The target is a bacterial group 1 truncated hemoglobin, a compact heme protein.

Target sequence: MGERLLPATGSDYERVGGEPGLRRIFTDLLARMGADFVIGYLFAGRDVARIIEMEVSLAASHLGGPERYAGRSVARVHGPLRINRGHFRRRMAFLRTTLRDHGVDEDIIARWVAHDLRLEPAVTDGTDCAQEPA

Starting binder, an 81-residue helical miniprotein: NKSEEKLNKLRMFIADKLLHMDEDQSKKLNKKANELMAGDYSLEEIINGLIEELEKLVDMDDPEDRKAIKEIKKFGEELLK

The site includes a hydrophobic patch formed by target Phe37, Val38 and Tyr41, alongside Asp36, Asn84, Gly86, His87 and Arg90. The binder meets it mainly through helices 1 and 2. All structures and binding effects here are computed, with none measured.

## Variant 1: N8P, D16K, E23R

Binder Asn8 rests on target Tyr41, while Asp16 grazes target Asn84 and Gly86, and Glu23 grazes Thr97. The edits are predicted to diminish binding sharply. The binder shifts, Pro8 leaves Tyr41, Lys16 meets target Ala130, and Arg23 approaches target Arg32. Both a proline within helix 1 and repulsion between the arginines may contribute.

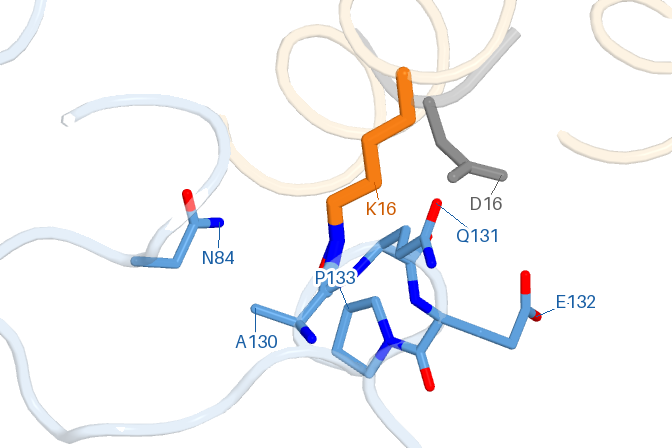
D16K near target Asn84 and Ala130, with the old binder overlaid on the new pose (old side chain gray, new orange, target residues blue). Dashes in these pictures mark polar contacts in a single prediction; the discussion ignores those that don't recur across predictions.

## Variant 2: A15N

Ala15, in binder helix 1, sits against target Gly86 and His87. This variant ranks far lower, and no reliable binding arrangement emerges. A spot so close to the target backbone probably has room for little more than a methyl group.

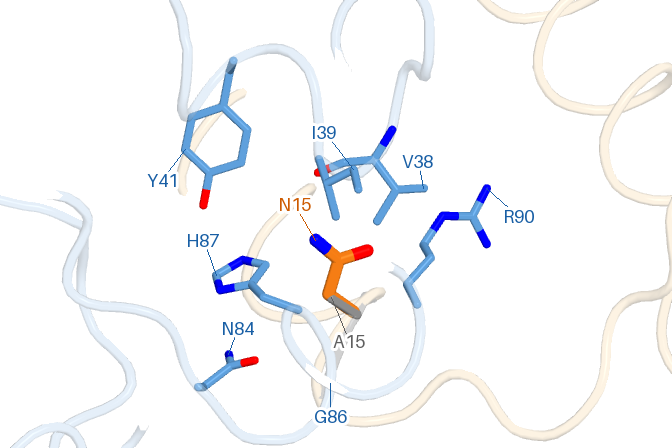
A15N overlaid on the parent pose, near target Gly86 and His87.

## Variant 3: N8L, E23D, S26Y

Binder Asn8 touches target Tyr41; in helix 2, Glu23 brushes target Thr97 and Ser26 hydrogen-bonds to Arg90. The modelled interface deteriorates badly. Asp23 gains a salt bridge to Arg90, but Tyr26 trades the hydrogen bond for packing, and binder Met12 loses target Asn84 and His87. The bulky ring may be what shifts the binder.

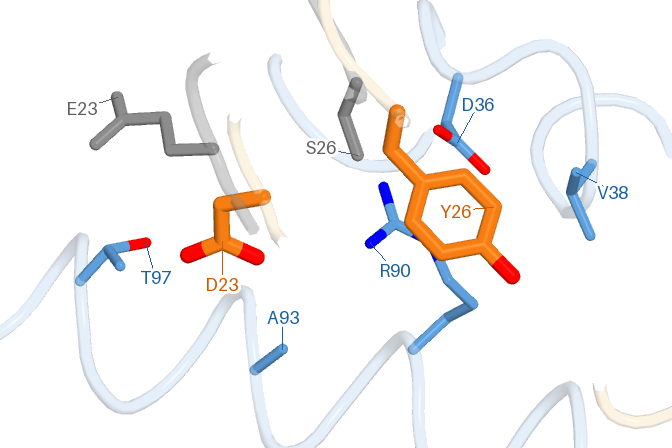
S26Y and E23D with target Val38, Arg90 and Thr97.

## Variant 4: K9E, R11K, D16L

Binder Arg11 lies across the hydrophobic patch and hydrogen-bonds to the backbone of target Phe37. Its helix 1 neighbours Lys9 and Asp16 hardly reach the target. The combination is predicted to be very harmful, leaving the binder's placement uncertain. Lysine may be a poor substitute for arginine's broad guanidinium group, though that edit is not isolated.

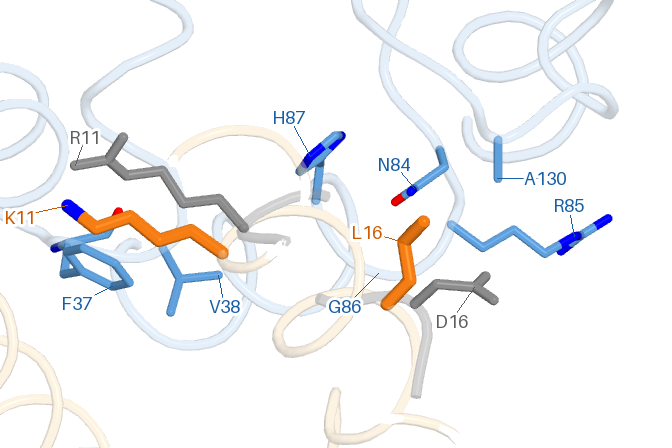
R11K and D16L overlaid on the parent pose, near target Phe37 and Asn84.

## Variant 5: K9M, A15M, L29A

Binder Ala15 contacts target Gly86 and His87, whereas Lys9 and Leu29 only skim target Glu132 and Val38, respectively. The variant ranks much lower and has no dependable docking. Crowding at position 15 would fit the A15N result.

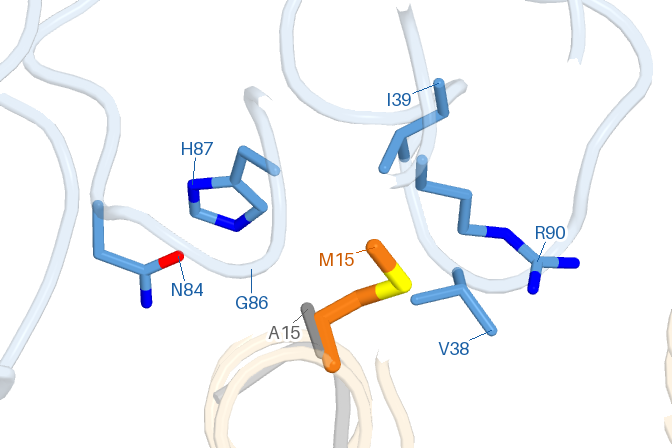
A15M overlaid on the parent pose, near target Gly86 and His87.

## Variant 6: N34D

Asn34, in binder helix 2, makes no lasting target contact. The edit is predicted to be harmless but brings no gain, so it is not kept. Aspartate also stays clear of the target, which probably explains the tolerance.

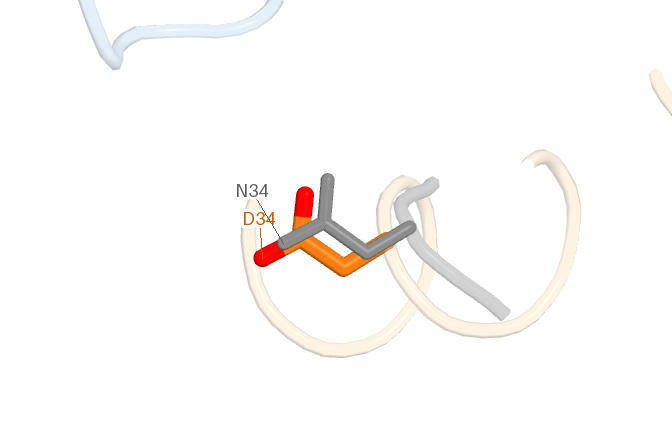
N34D, with no target residue near enough to draw.

## Variant 7: N8D, R11K, A15M

In binder helix 1, Asn8 touches target Tyr41, Arg11 covers the hydrophobic patch, and Ala15 meets Gly86 and His87. Predicted binding diminishes steeply, with no credible placement. R11K and A15M each appear in an earlier low-ranking variant, so either could be responsible, as could the new charge at position 8.

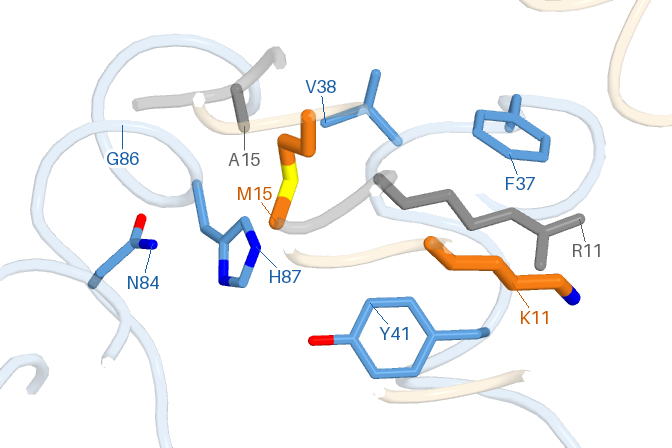
A15M and R11K with target Phe37, Tyr41 and His87.

## Variant 8: D16L

Binder Asp16 only grazes target Asn84 and Gly86. On its own, this edit is predicted to boost binding, and the variant becomes the parent sequence. Leu16 lies against target Asn84 and Asp128. Binder Lys17 gains a salt bridge to target Glu132, while binder Leu19 and Phe75 reach Arg85 and Pro133, respectively. An uncharged side chain likely settles beside acidic Asp128 more easily. This points to K9E or R11K as the trouble in variant 4.

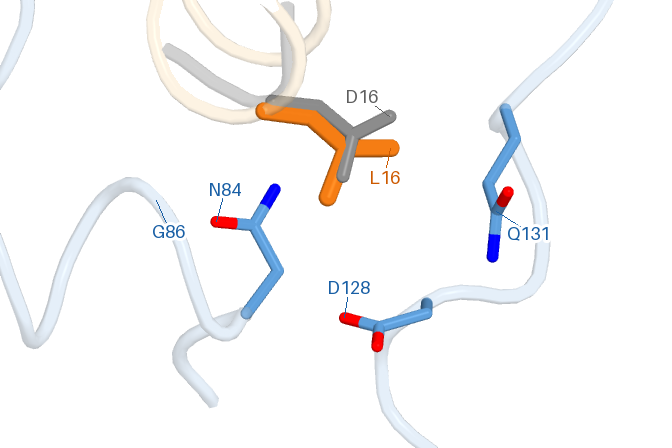
D16L with target Asn84, Gly86 and Asp128.

## Variant 9: R11H, A15R, N30D

Binder Arg11 and Asn30 both hydrogen-bond to the target's Phe37 backbone, Asn30 also bonds to target Asp36, and Ala15 abuts Gly86 and His87. The variant ranks far below the parent sequence and cannot be placed reliably. Arg15 probably lacks room, and Asp30 may repel Asp36.

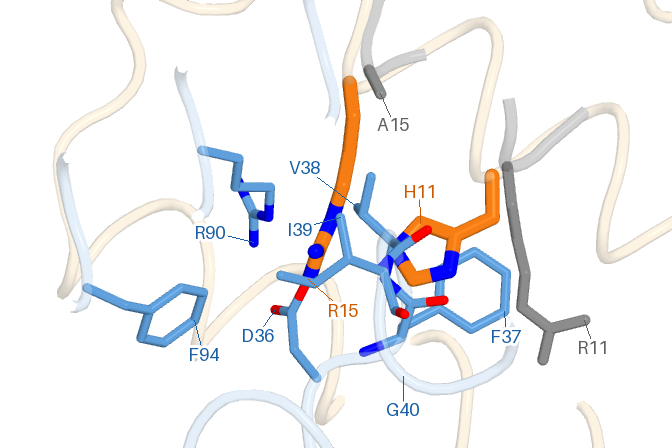
A15R and R11H overlaid on the parent pose, near target Phe37, Val38 and Arg90.

## Variant 10: M12L, F13Y, K74L

Binder Met12 touches target His87 and bonds to Asn84 through its backbone. Binder Phe13 skims target Gln131 and Glu132, and Lys74 has no persistent contact. These edits are predicted to be harmful. Leu12 contacts Gln131 instead of its former partners, and binder Lys17 and Leu19 lose their new contacts. Branched leucine may fit poorly beside His87, although the edits cannot be separated.

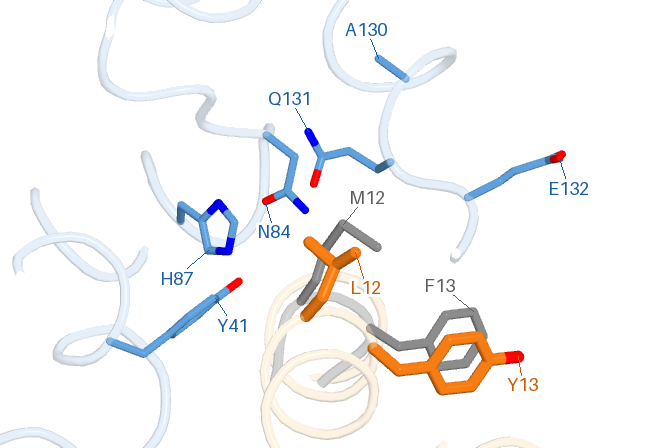
M12L and F13Y with target Asn84, His87 and Gln131.

## Variant 11: R11N

Binder Arg11 spans target Phe37, Val38 and Tyr41 and bonds to the Phe37 backbone. Asparagine here is predicted to diminish binding greatly. It keeps the same partners and hydrogen bond, so the contacts do not explain the drop. Arginine's length or positive charge may matter.

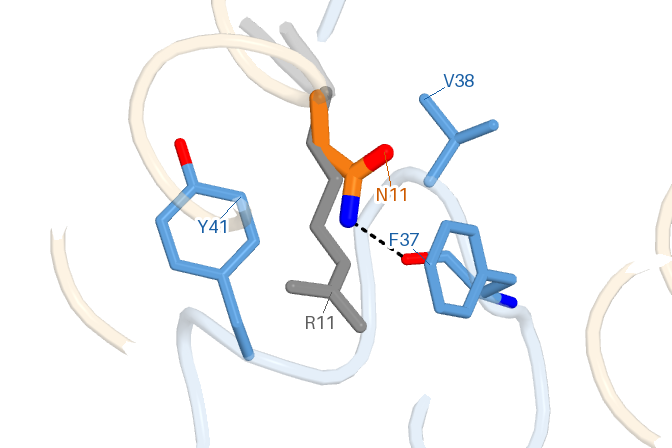
R11N with target Phe37, Val38 and Tyr41.

## Variant 12: M12D, L19M, M37L

Binder Met12 contacts target Asn84 and His87, loop residue Leu19 rests on target Arg85, and Met37 in helix 2 has no stable partner. The modelled interface improves, and all three edits enter the parent sequence. Asp12 hydrogen-bonds to target Tyr41 and His87 while keeping the Asn84 bond. Met19 extends to target Gly86 and Arg89, and binder Leu37 and Leu7 meet target Phe37, although the Lys17 salt bridge disappears. Polar pairing, wider packing or both could account for the gain.

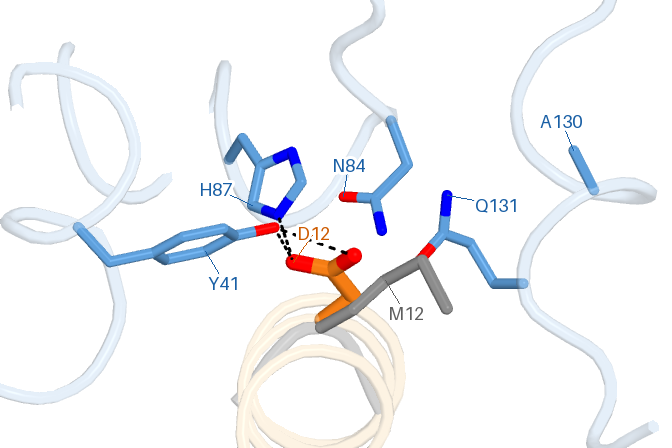
M12D with target Tyr41, Asn84 and His87.

## Variant 13: L50M

Leu50, in binder helix 3, leans on target Phe37. The variant ranks about level with the parent sequence and is not adopted. Methionine touches the same ring, suggesting that either hydrophobic side chain serves.

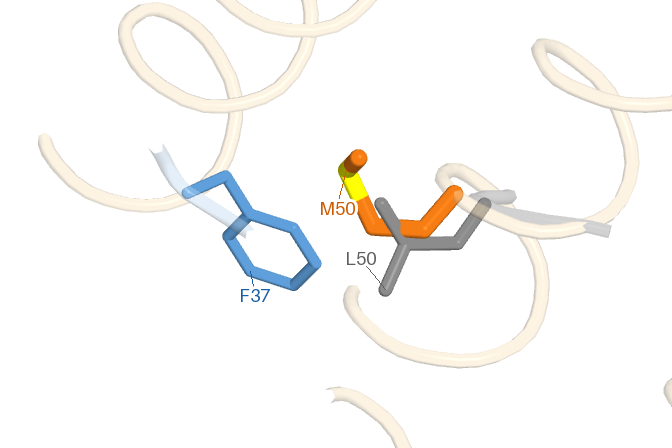
L50M with target Phe37.

## Variant 14: D12S, L29A, N30A

Binder Asp12 hydrogen-bonds to target Tyr41 and His87, Leu29 brushes the hydrophobic patch, and Asn30 bonds to target Asp36 and the Phe37 backbone. The modelled interface deteriorates severely. Ser12 retains the hydrogen bonds but loses packing, Ala29 falls out of contact, and Ala30 forms no hydrogen bonds. Losing the Asn30 amide is a plausible cause, though it is not tested alone.

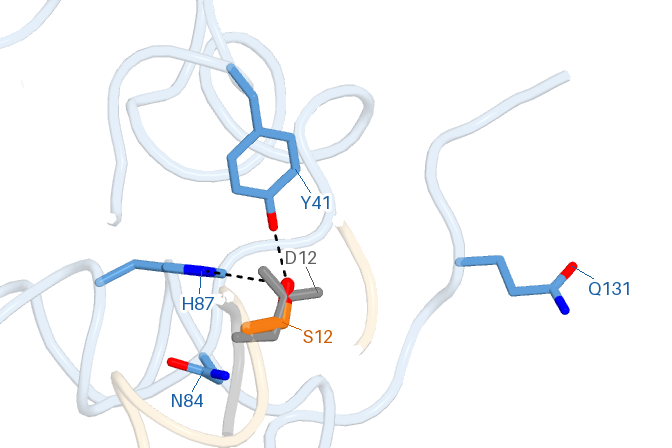
D12S with target Tyr41, His87 and Gln131.

## Variant 15: R11P, L29Y, L50A

Binder Arg11 and Leu50 both press on target Phe37, which Leu29 touches lightly. The edits are predicted to be highly harmful, and no trustworthy complex results. Proline likely distorts helix 1 as well as removing arginine, while Ala50 may leave a gap beside the ring.

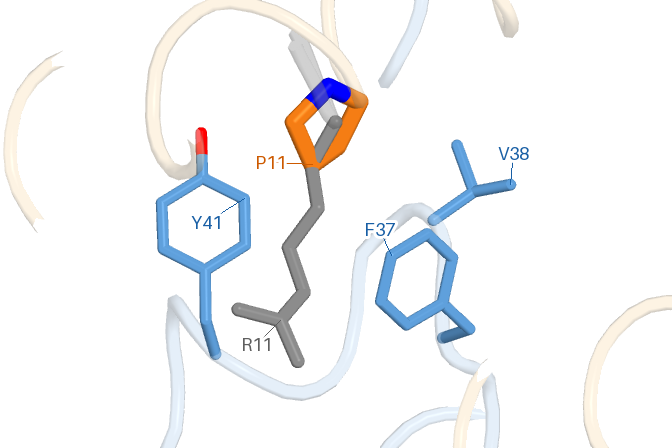
R11P with target Phe37, Val38 and Tyr41.

## Variant 16: D12E

The side chain of binder Asp12 bonds to target Tyr41 and His87. Predicted binding is essentially unchanged, and the parent sequence stays. Glu12 loses those hydrogen bonds but keeps His87 packing and the backbone bond to target Asn84, while binder Ile14 reaches target Val38. The side-chain bonds therefore seem dispensable.

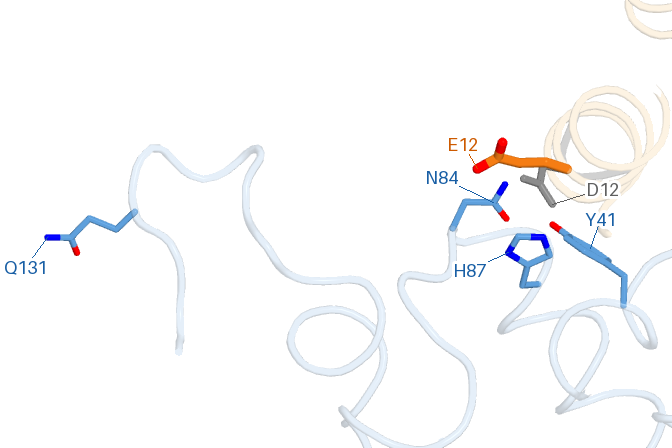
D12E with target Tyr41, Asn84 and His87.

## Variant 17: E23M

Binder Glu23 lies on target Thr97, near the similarly charged Asp101. The edit is predicted to be neutral and is not carried forward. Met23 removes that charge pairing and contacts target Ala93, Phe94 and Thr97, so the unchanged ranking suggests that this position contributes little.

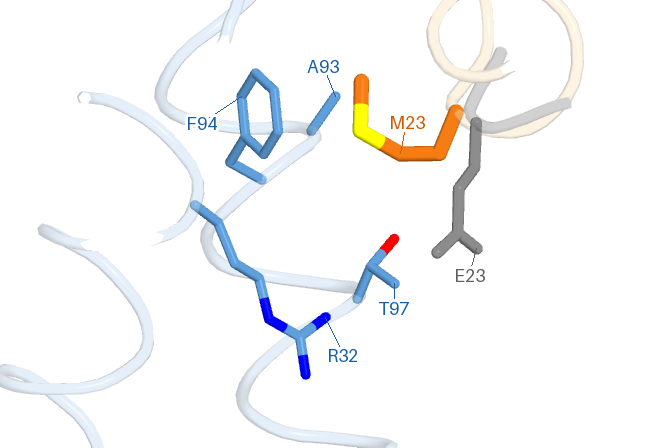
E23M with target Ala93, Phe94 and Thr97.

## Final design

The best design is variant 12, carrying M12D, D16L, L19M and M37L. It ranks far higher than the start, and its interface is confidently predicted.

Final sequence: NKSEEKLNKLRDFIALKLMHMDEDQSKKLNKKANELLAGDYSLEEIINGLIEELEKLVDMDDPEDRKAIKEIKKFGEELLK

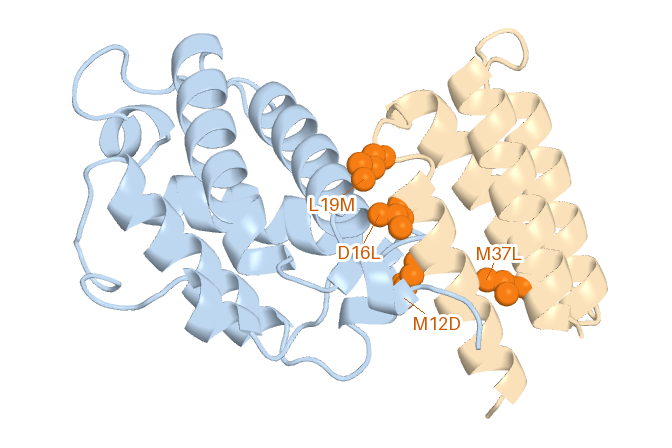
The final complex, with the target pale blue, the binder pale orange and side chains that differ from the start as orange spheres.

## What the target wants

The predictions favor a binder that surrounds target Phe37 with nonpolar side chains, here Leu7, Ala33, Leu37 and leucine or methionine at position 50. Binder Arg11 and Asn30 hydrogen-bond to the Phe37 backbone, and Ser26 bonds to target Arg90. The clearest preferences, each supported by a single edit, are arginine at binder position 11, a small alanine at 15, and leucine over aspartate at 16. Either acidic residue suits position 12 beside target His87, and Met19 belongs to a favorable combination, while positions 23 and 34 tolerate the edits tried.

The predictions argue against enlarging binder Ala15 or replacing Arg11. On the weaker evidence of combined edits, they also disfavor proline in helix 1, a bulky ring at position 26, and removing the Asn30 amide.